Substitutions in a minibinder against a Chlorovirus double-stranded DNA-binding protein

A lone phenylalanine was the only aromatic residue in the binding site on this Chlorovirus double-stranded DNA-binding protein. Around it lay a mostly helical surface rich in aliphatic and acidic side chains.

Target sequence: MATFIKNVERYVELHKNLAEAAKTTKDMRKEKTILGKELLEYMMQHQIADHVHDGFEIINKIREVKNKLSVEMIENMLENFVNENLDAEKIDRIVNAIVESEMSGDTKNALVVKKVKEPKKPRGKKGQDTETEGDYGLE

Starting binder, 74 residues: SPMEMLSELARRVRRVGEAGGSDAYEELKALLKELLEILRAAKRSGELTPAVWREIVDVFMMFLYYIKKVVEAQ

Computed backbone of the complex, before any changes:
């Protein structure tokens, strides 16, 4: 049937094209990741906080590294200490565990990209942007 | 509020730990039970904010400091 053969041809064409598009997308994501690391390093070295290009803003953002010490871990430590006799060695081990968890709670820089919103035209009260609000008067 | 309760608890832990006394170990363990109850109450009420969490950890570290001193003095 001629219709069947045409449908088979189109189906196989779409299969091939989708596979190629997926590879291209993967390659672009890899390149974007590499460039992002290079941009972040450059922006940190030159103390650049942000940059706008073609309606997008890239931002060197300081983020807190989340503390790995969980609420459940502290709750369990508290419960155990309430119920057990403590010695200095056990106390030292728990202090060290808490300190080590908090060392991973430092900050680090991350590159963020976002679309810059276009300002809307104001409606109504145009022209009331005052540079001088009042008169201080002479004392 | 959890922050007010934690501030008061911290003052009591310091007072007991600095005084030392023969009852200090048991008094500090009673205060530790209060800290656990504050944590559980803040969890239930949804008041376990980052600030409250940080204070709970700080009070726990203060507690560990003083109870270690008491244990080593015995």
């Amino acid at each position: 049937m001629a219709t069947f053969i045409k449908n088979v041809e189109r189906y196989v064409e779409l299969h091939k094209n989708l596979a190629e598009a997926a590879k291209t997308t993967k390659d672009m994501r890899k390149e974007k990741t590499i460039l992002g690391k290079e941009l972040l390093e450059y922006m940190m070295q030159h103390q650049i906080a942000d940059h706008v290009h073609d309606g997008f803003e890239i931002i060197n953002k300081i983020r807190e590294v989340k503390n790995k010490l969980s609420v459940e871990m502290i709750e369990n430590m508290l419960e155990n200490f309430v119920n057990e006799n403590l010695d200095a060695e056990k106390i030292d081990r728990i202090v060290n565990a808490i300190v080590e968890s908090e060392m991973s709670g430092d900050t680090k820089n991350a590159l963020v990209v976002k679309k810059v919103k276009e300002p809307k035209k104001p409606r109504g009260k145009k022209g009331q942007d005052t540079e001088t609000e009042g008169d201080y008067g002479l004392e | 509020s959890p922050m007010e309760m934690l501030s008061e608890l911290a003052r009591r832990v310091r007072r007991v730990g600095e005084a030392g006394g023969s009852d200090a170990y048991e008094e500090l363990k009673a205060l530790l039970k209060e800290l656990l109850e504050i944590l559980r109450a803040a969890k239930r009420s949804g008041e376990l904010t980052p600030a409250v969490w940080r204070e709970i950890v700080d009070v726990f570290m203060m507690f560990l400091y003083y109870i270690k001193k008491v244990v080593e003095a015995q």

The binder met target F81 and its surroundings mainly through helices 2 and 3. Each variant was made from the best design at that point, called the reference, and compared with it. All structures and binding outcomes here were predicted, and none was measured.

(1) F63M replaced a helix 3 phenylalanine that had no consistent contact with the target. Set against the starting design, the variant was a stronger predicted binder and became the reference. M63 had no consistent contact either, and binder L32 eased away from target L78 and V82. The contacts did not explain the gain.

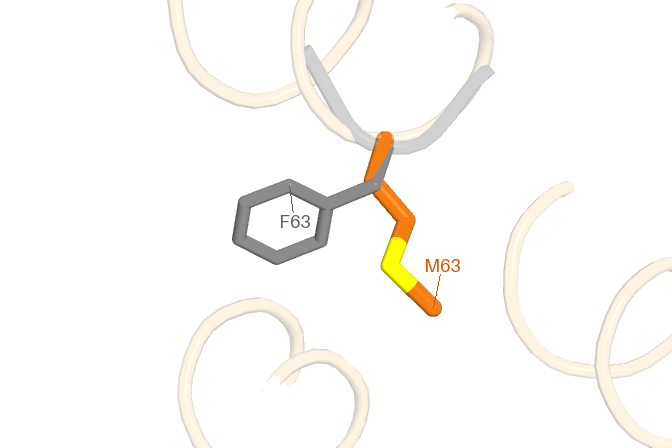
F63M, with the old side chain in gray and the new in orange; target residues, blue in the close-ups, were too distant to draw here. The close-ups each come from a single predicted structure, whose polar contacts are dashed; the text follows the consensus of the predictions, so the two can differ.

(2) K33R and W53F were made together. K33 in helix 2 had rested on target V82, and W53 in helix 3 on target L69, S70, V71 and I74. Predicted affinity improved, and both substitutions were carried forward. The new side chains kept the same partners, while binder V57 gained contact with target I74. The smaller ring may have let helix 3 settle closer, but neither substitution was tested alone.

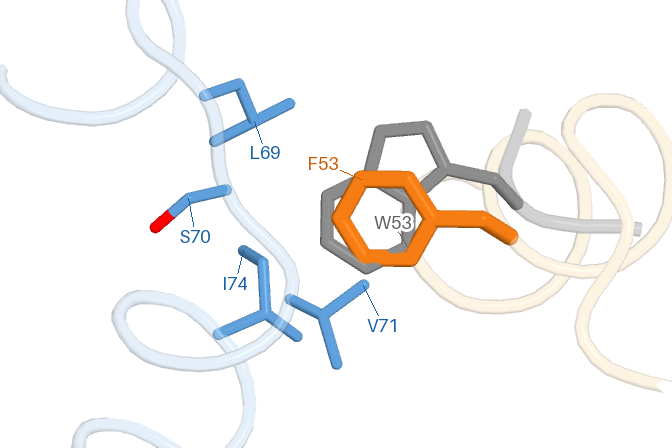
W53F beside target L69, S70, V71 and I74.

(3) K29N and K43I removed two helix 2 lysines. K29 had touched target V82 and hydrogen-bonded to the E84 backbone, while K43 had touched target V71 and formed a salt bridge with E75. What followed was an impairment of modelled binding. N29 only grazed target F81 and V82, and I43 retained just the V71 contact. Either lost polar interaction could have been responsible.

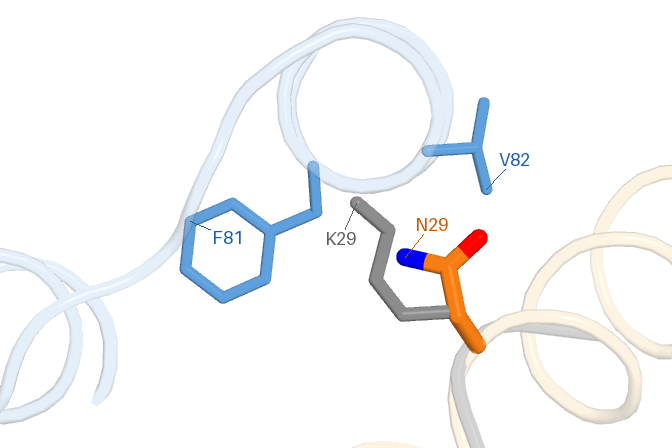
K29N near target F81 and V82, with the old binder overlaid on the new pose.

(4) R54Y replaced the helix 3 arginine that formed a salt bridge with target E102. It had a neutral influence on predicted binding and was not kept. Y54 lost the bridge and merely brushed target L69, suggesting that this ion pair contributed little.

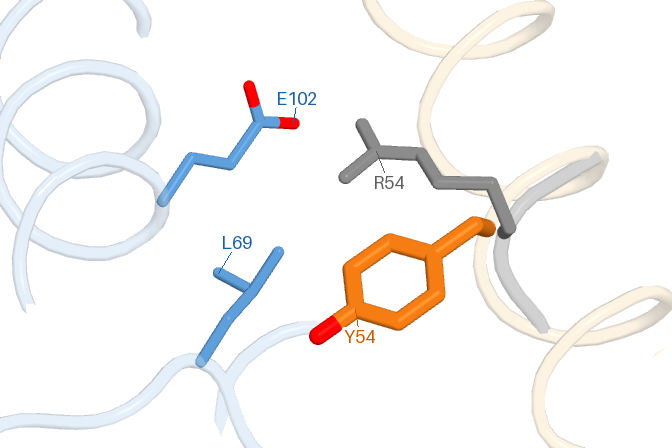
R54Y with target L69 and E102.

(5) R54I put a branched aliphatic residue in place of the same partner of target E102. The variant was computed to bind about as well as the reference, which stood. I54 made no lasting target contact, further evidence that the bridge was dispensable.

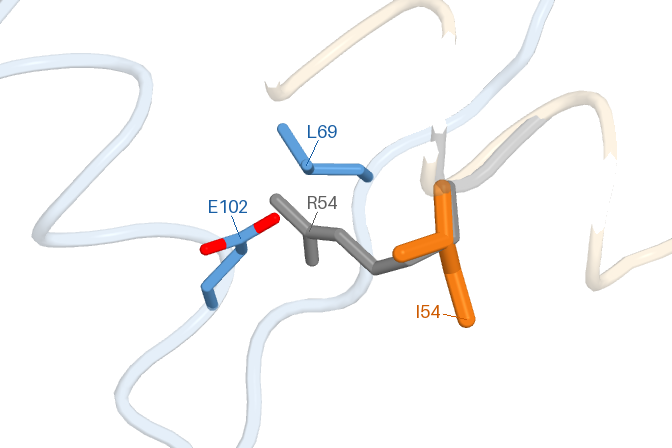
R54I with target L69 and E102.

(6) R33Q removed the charge from a helix 2 residue lying against target V82. Expected affinity was essentially unaltered, and R33 stayed. Q33 still touched V82, and binder R40 added packing against target E79. Position 33 apparently did not need a positive charge.

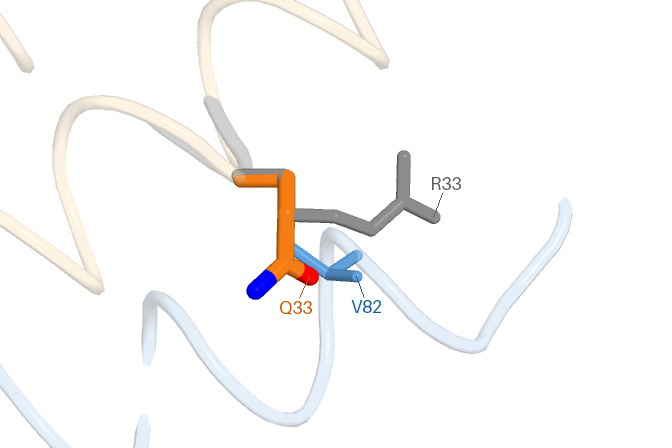
R33Q next to target V82.

(7) L35R changed a helix 2 leucine that sat against target L78. The predicted result was a severe impairment of binding. The variant could not be placed reliably on the target, so no new contacts could be read. A long, charged side chain was probably costly to accommodate beside this hydrophobic patch.

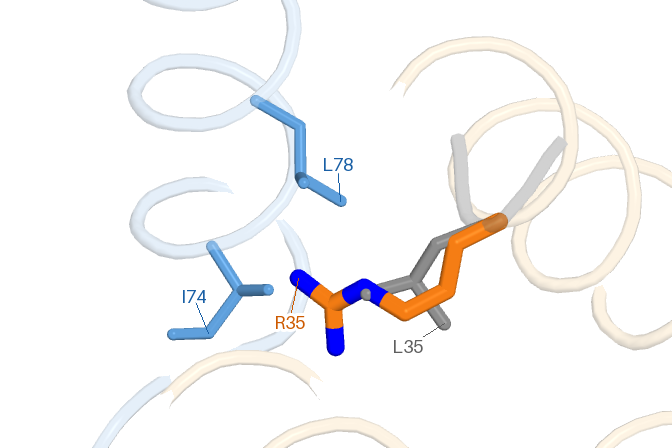
L35R with target I74 and L78.

(8) Y25E and I67M altered both interface helices. Y25 in helix 2 had hydrogen-bonded to the backbone of target L86, and I67 in helix 3 had touched target L86 and I91. The pair was neutral for modelled binding and was not adopted. E25 had no regular partner, and M67 kept only I91. Binder K29 lost its packing with target V82, while binder R40, L64 and K68 gained packing with target E79, I94 and D92, respectively. Gains and losses may have balanced.

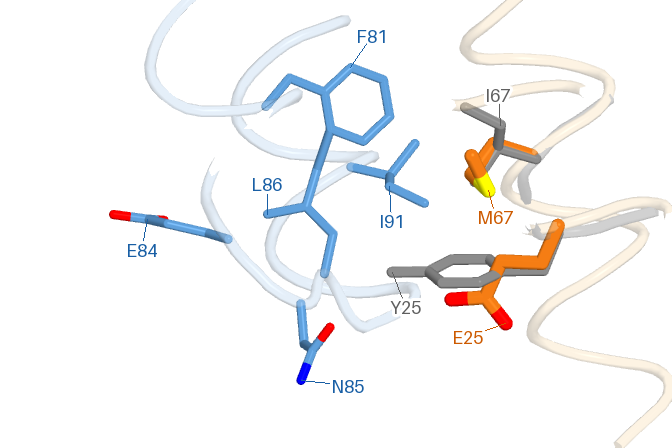
I67M and Y25E around target F81, E84, N85, L86 and I91.

(9) L32R replaced a helix 2 leucine in glancing contact with target L78, F81, V82 and L86. Against the reference, it was a far weaker predicted binder. R32 pressed against target F81 and V82 and hydrogen-bonded to the F81 backbone. However, binder K29 lost its hold on target V82 and the E84 backbone, and binder V71 left target D87. The arginine seemed to displace K29 while bringing charge into a tight, nonpolar space.

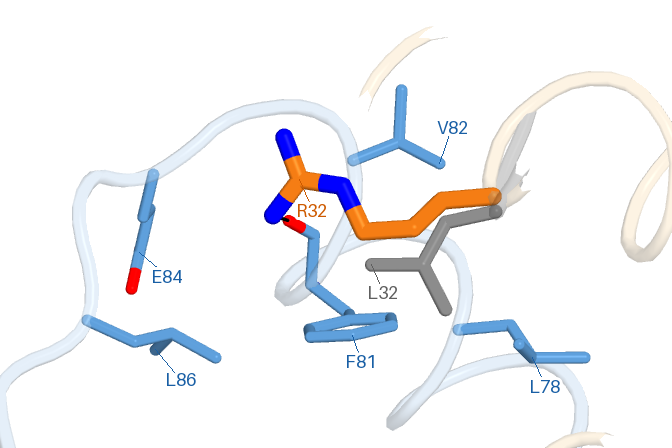
L32R among target L78, F81, V82, E84 and L86.

(10) L36R was paired with K43I in helix 2. L36 had lain against target L78 and E79, and K43 had touched target V71 and bridged to E75. Computed affinity was compromised. R36 contacted target L78 and V82 and bridged to E79, and binder L32 regained L78 and V82. I43 kept target V71, but E75 lost its bridges from both binder positions 40 and 43. That loss may have outweighed the new ion pair, though the substitutions were not tested separately.

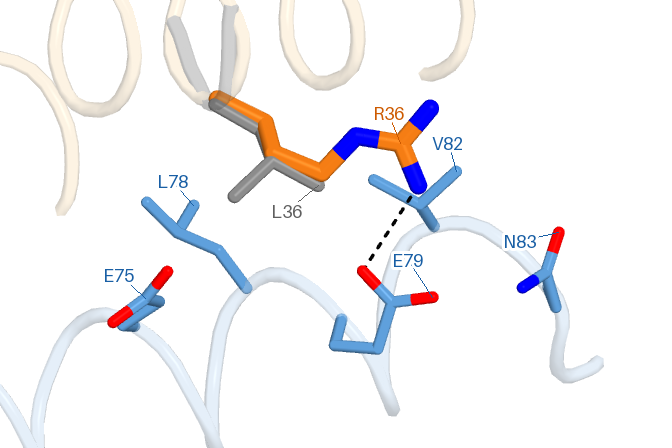
L36R with target E75, L78, E79, V82 and N83.

(11) F60M changed the helix 3 ring nestled among target I74, M77, L78, I94 and I98. No net effect on binding was predicted, and F60 remained. M60 reached target I74, L78 and F81, while binder V71 lost target D87. A flexible hydrophobic chain appeared able to stand in for the ring.

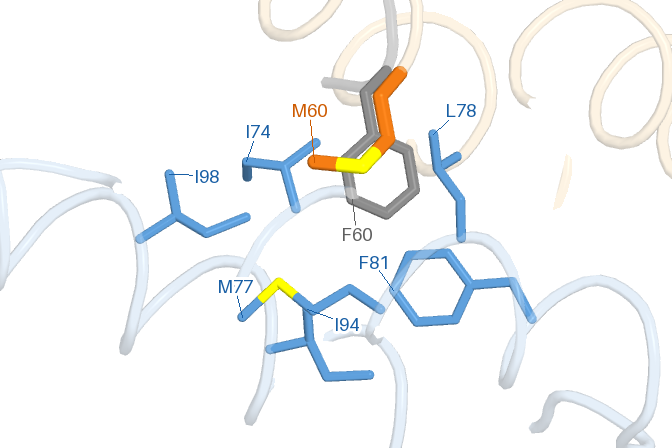
F60M among target I74, M77, L78, F81, I94 and I98.

(12) L32G removed the helix 2 side chain that skimmed target L78, F81, V82 and L86. The substitution favored predicted binding and entered the reference. G32 itself made only faint contact, but binder R40, M63 and L64 gained packing against target E75, F81 and I94, respectively. Binder I67 lost target L86, and binder K68 lost target A88. Glycine usually costs helix stability, but here the vacated space may have let target F81 sit more snugly against helix 3.

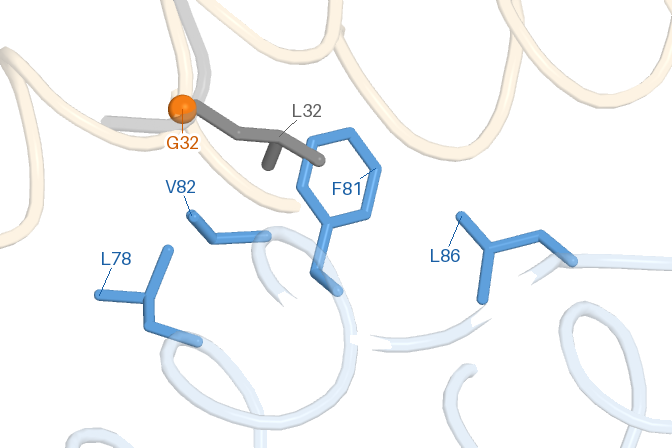
L32G facing target L78, F81, V82 and L86.

(13) L39Y and M61Y introduced tyrosines where L39 in helix 2 had touched target E75 and M61 in helix 3 had touched target I98. The variant was modelled as a weaker binder than the reference. Y39 contacted target V71 and E75, hydrogen-bonding to E75 and the V71 backbone, and Y61 shifted to target V95 and V99. Binder R40 and K43 lost their packing against target E75 and V71, respectively. The added bulk may have disturbed existing contacts, but neither tyrosine could be singled out.

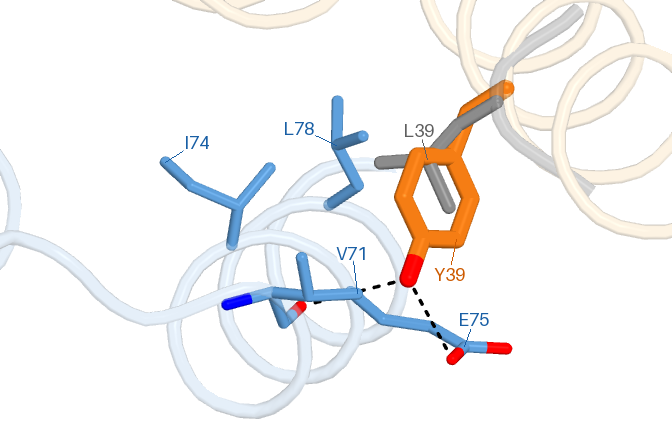
L39Y beside target V71, I74, E75 and L78.

(14) L35S came with K68R. L35 in helix 2 had rested on target L78, while K68 in helix 3 had touched target I91 and bridged to D92. Predicted affinity was about the same, and the reference stood. S35 scarcely reached L78, whereas R68 kept the bridge and lay along target A88, I91 and D92. Binder R33 gained a hydrogen bond to target N83. Either the leucine was dispensable or these gains offset its loss.

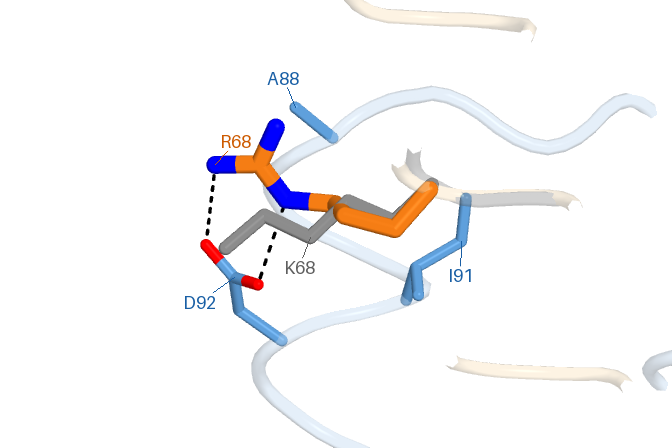
K68R with target A88, I91 and D92.

(15) R40E and L64F were combined. R40 in helix 2 had lain against target E75 and E79 and bridged to both, and L64 in helix 3 had sat among target F81, I91, I94 and V95. A large impairment of computed binding followed, with no trustworthy arrangement of the complex. Repulsion between glutamates and crowding by the larger ring were both plausible causes, and they could not be told apart.

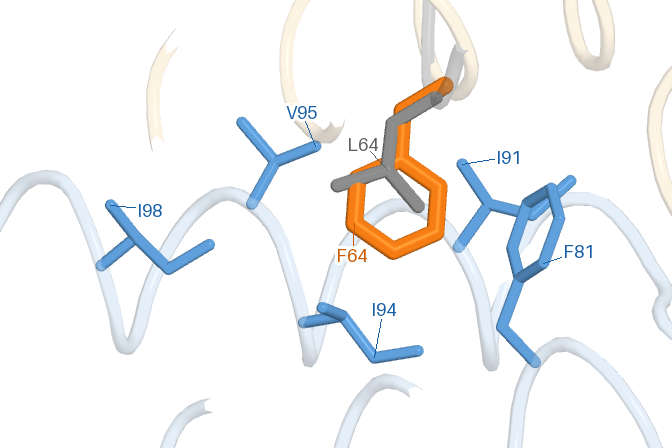
L64F with target F81, I91, I94, V95 and I98, the variant overlaid on the earlier design's pose.

(16) K43H changed the helix 2 partner of target V71 and E75, and F60L changed the helix 3 ring then touching target M77, L78, F81, I94 and I98. Their joint influence on expected binding was neutral, and neither was kept. H43 held target V71 without the E75 bridge, L60 met target I74, L78 and I98, and binder L39 gained target I74. Leucine seemed an adequate filler, and the lysine's bridge did not appear essential in this setting.

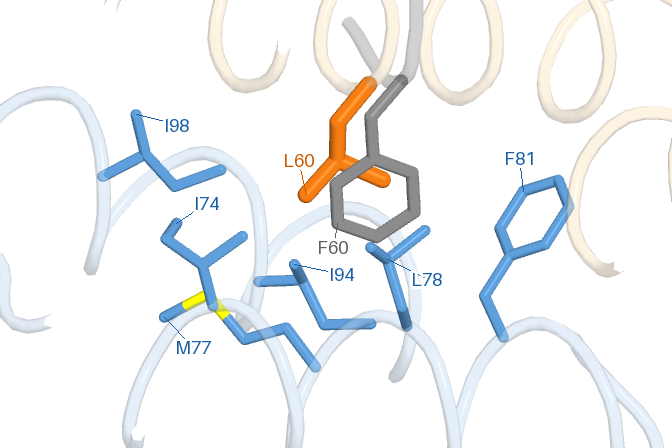
F60L among target I74, M77, L78, F81, I94 and I98.

(17) F60I replaced the same ring, with its contacts to target M77, L78, F81, I94 and I98. This variant was predicted to bind more weakly than the reference. I60 reached only target I74 and L78, and binder R40 lost its packing against target E75. Isoleucine branches next to the backbone, which may have kept it from extending to target F81 or I98 as methionine and leucine had.

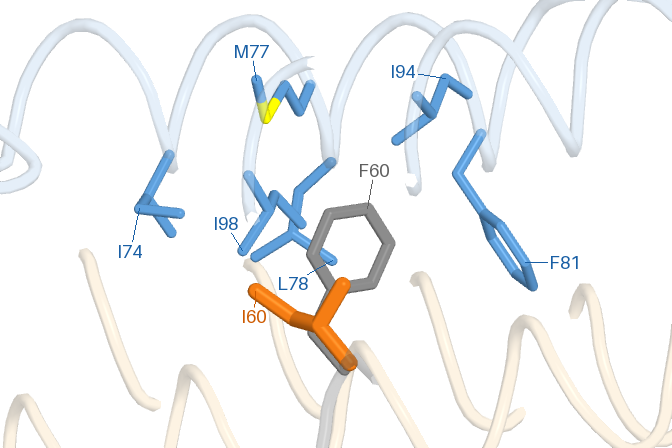
F60I among target I74, M77, L78, F81, I94 and I98.

(18) K68Q neutralized the helix 3 lysine that touched target I91 and bridged to D92. Modelled affinity was effectively unaltered, and K68 stayed. Q68 kept I91 but lost the bridge, and binder V71 gained target A88. This ion pair apparently added little.

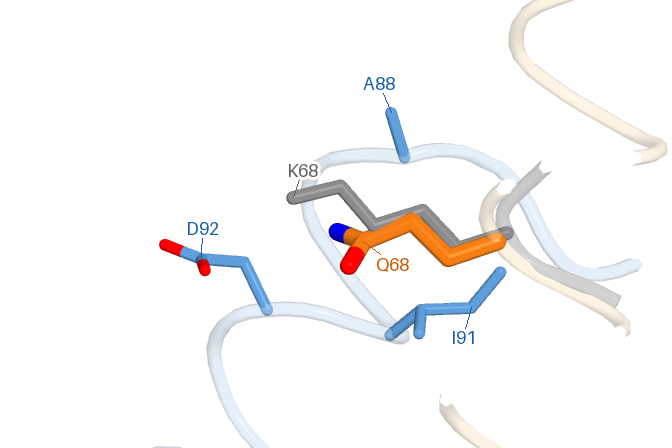
K68Q with target A88, I91 and D92.

The best design overall was variant 12, carrying L32G, K33R, W53F and F63M. It was predicted to bind far better than the start, and its interface was modelled with confidence.

Final sequence: SPMEMLSELARRVRRVGEAGGSDAYEELKALGRELLEILRAAKRSGELTPAVFREIVDVFMMMLYYIKKVVEAQ

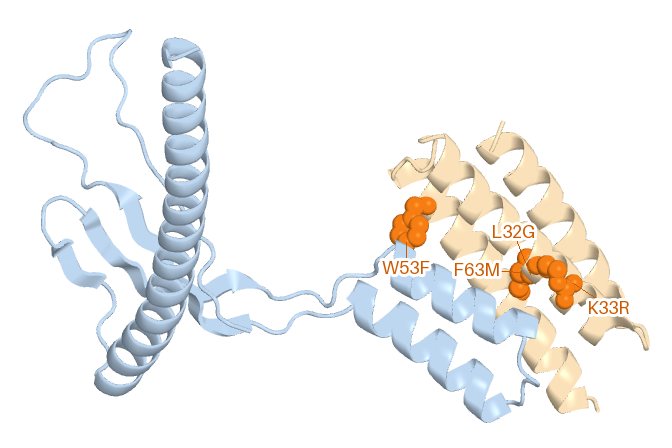
The final complex, with the target in pale blue, the binder in pale orange and the substitutions L32G, K33R, W53F and F63M as orange spheres.

The predictions favored a hydrophobic center, with binder L36, F53, V57, F60, M61, M63, L64 and I67 covering target I74, L78, F81, I91, I94 and I98. Binder position 60 needed a nonpolar side chain with reach, such as phenylalanine, methionine or leucine. Methionine was preferred to phenylalanine at 63, and glycine did best at 32, opposite target F81.

Around that center, the favored design kept binder R40 paired with target E75 and E79, and binder K29 hydrogen-bonded to the target backbone at F81, V82 and E84, although both positions were tested only in double substitutions. Charge looked optional at binder positions 33, 54 and 68, and the evidence at 43 was mixed. The predictions argued most strongly against arginine at binder position 32 or 35 and against R40E with L64F. They also disfavored F60I, the paired tyrosines at 39 and 61, and K43I combined with either K29N or L36R.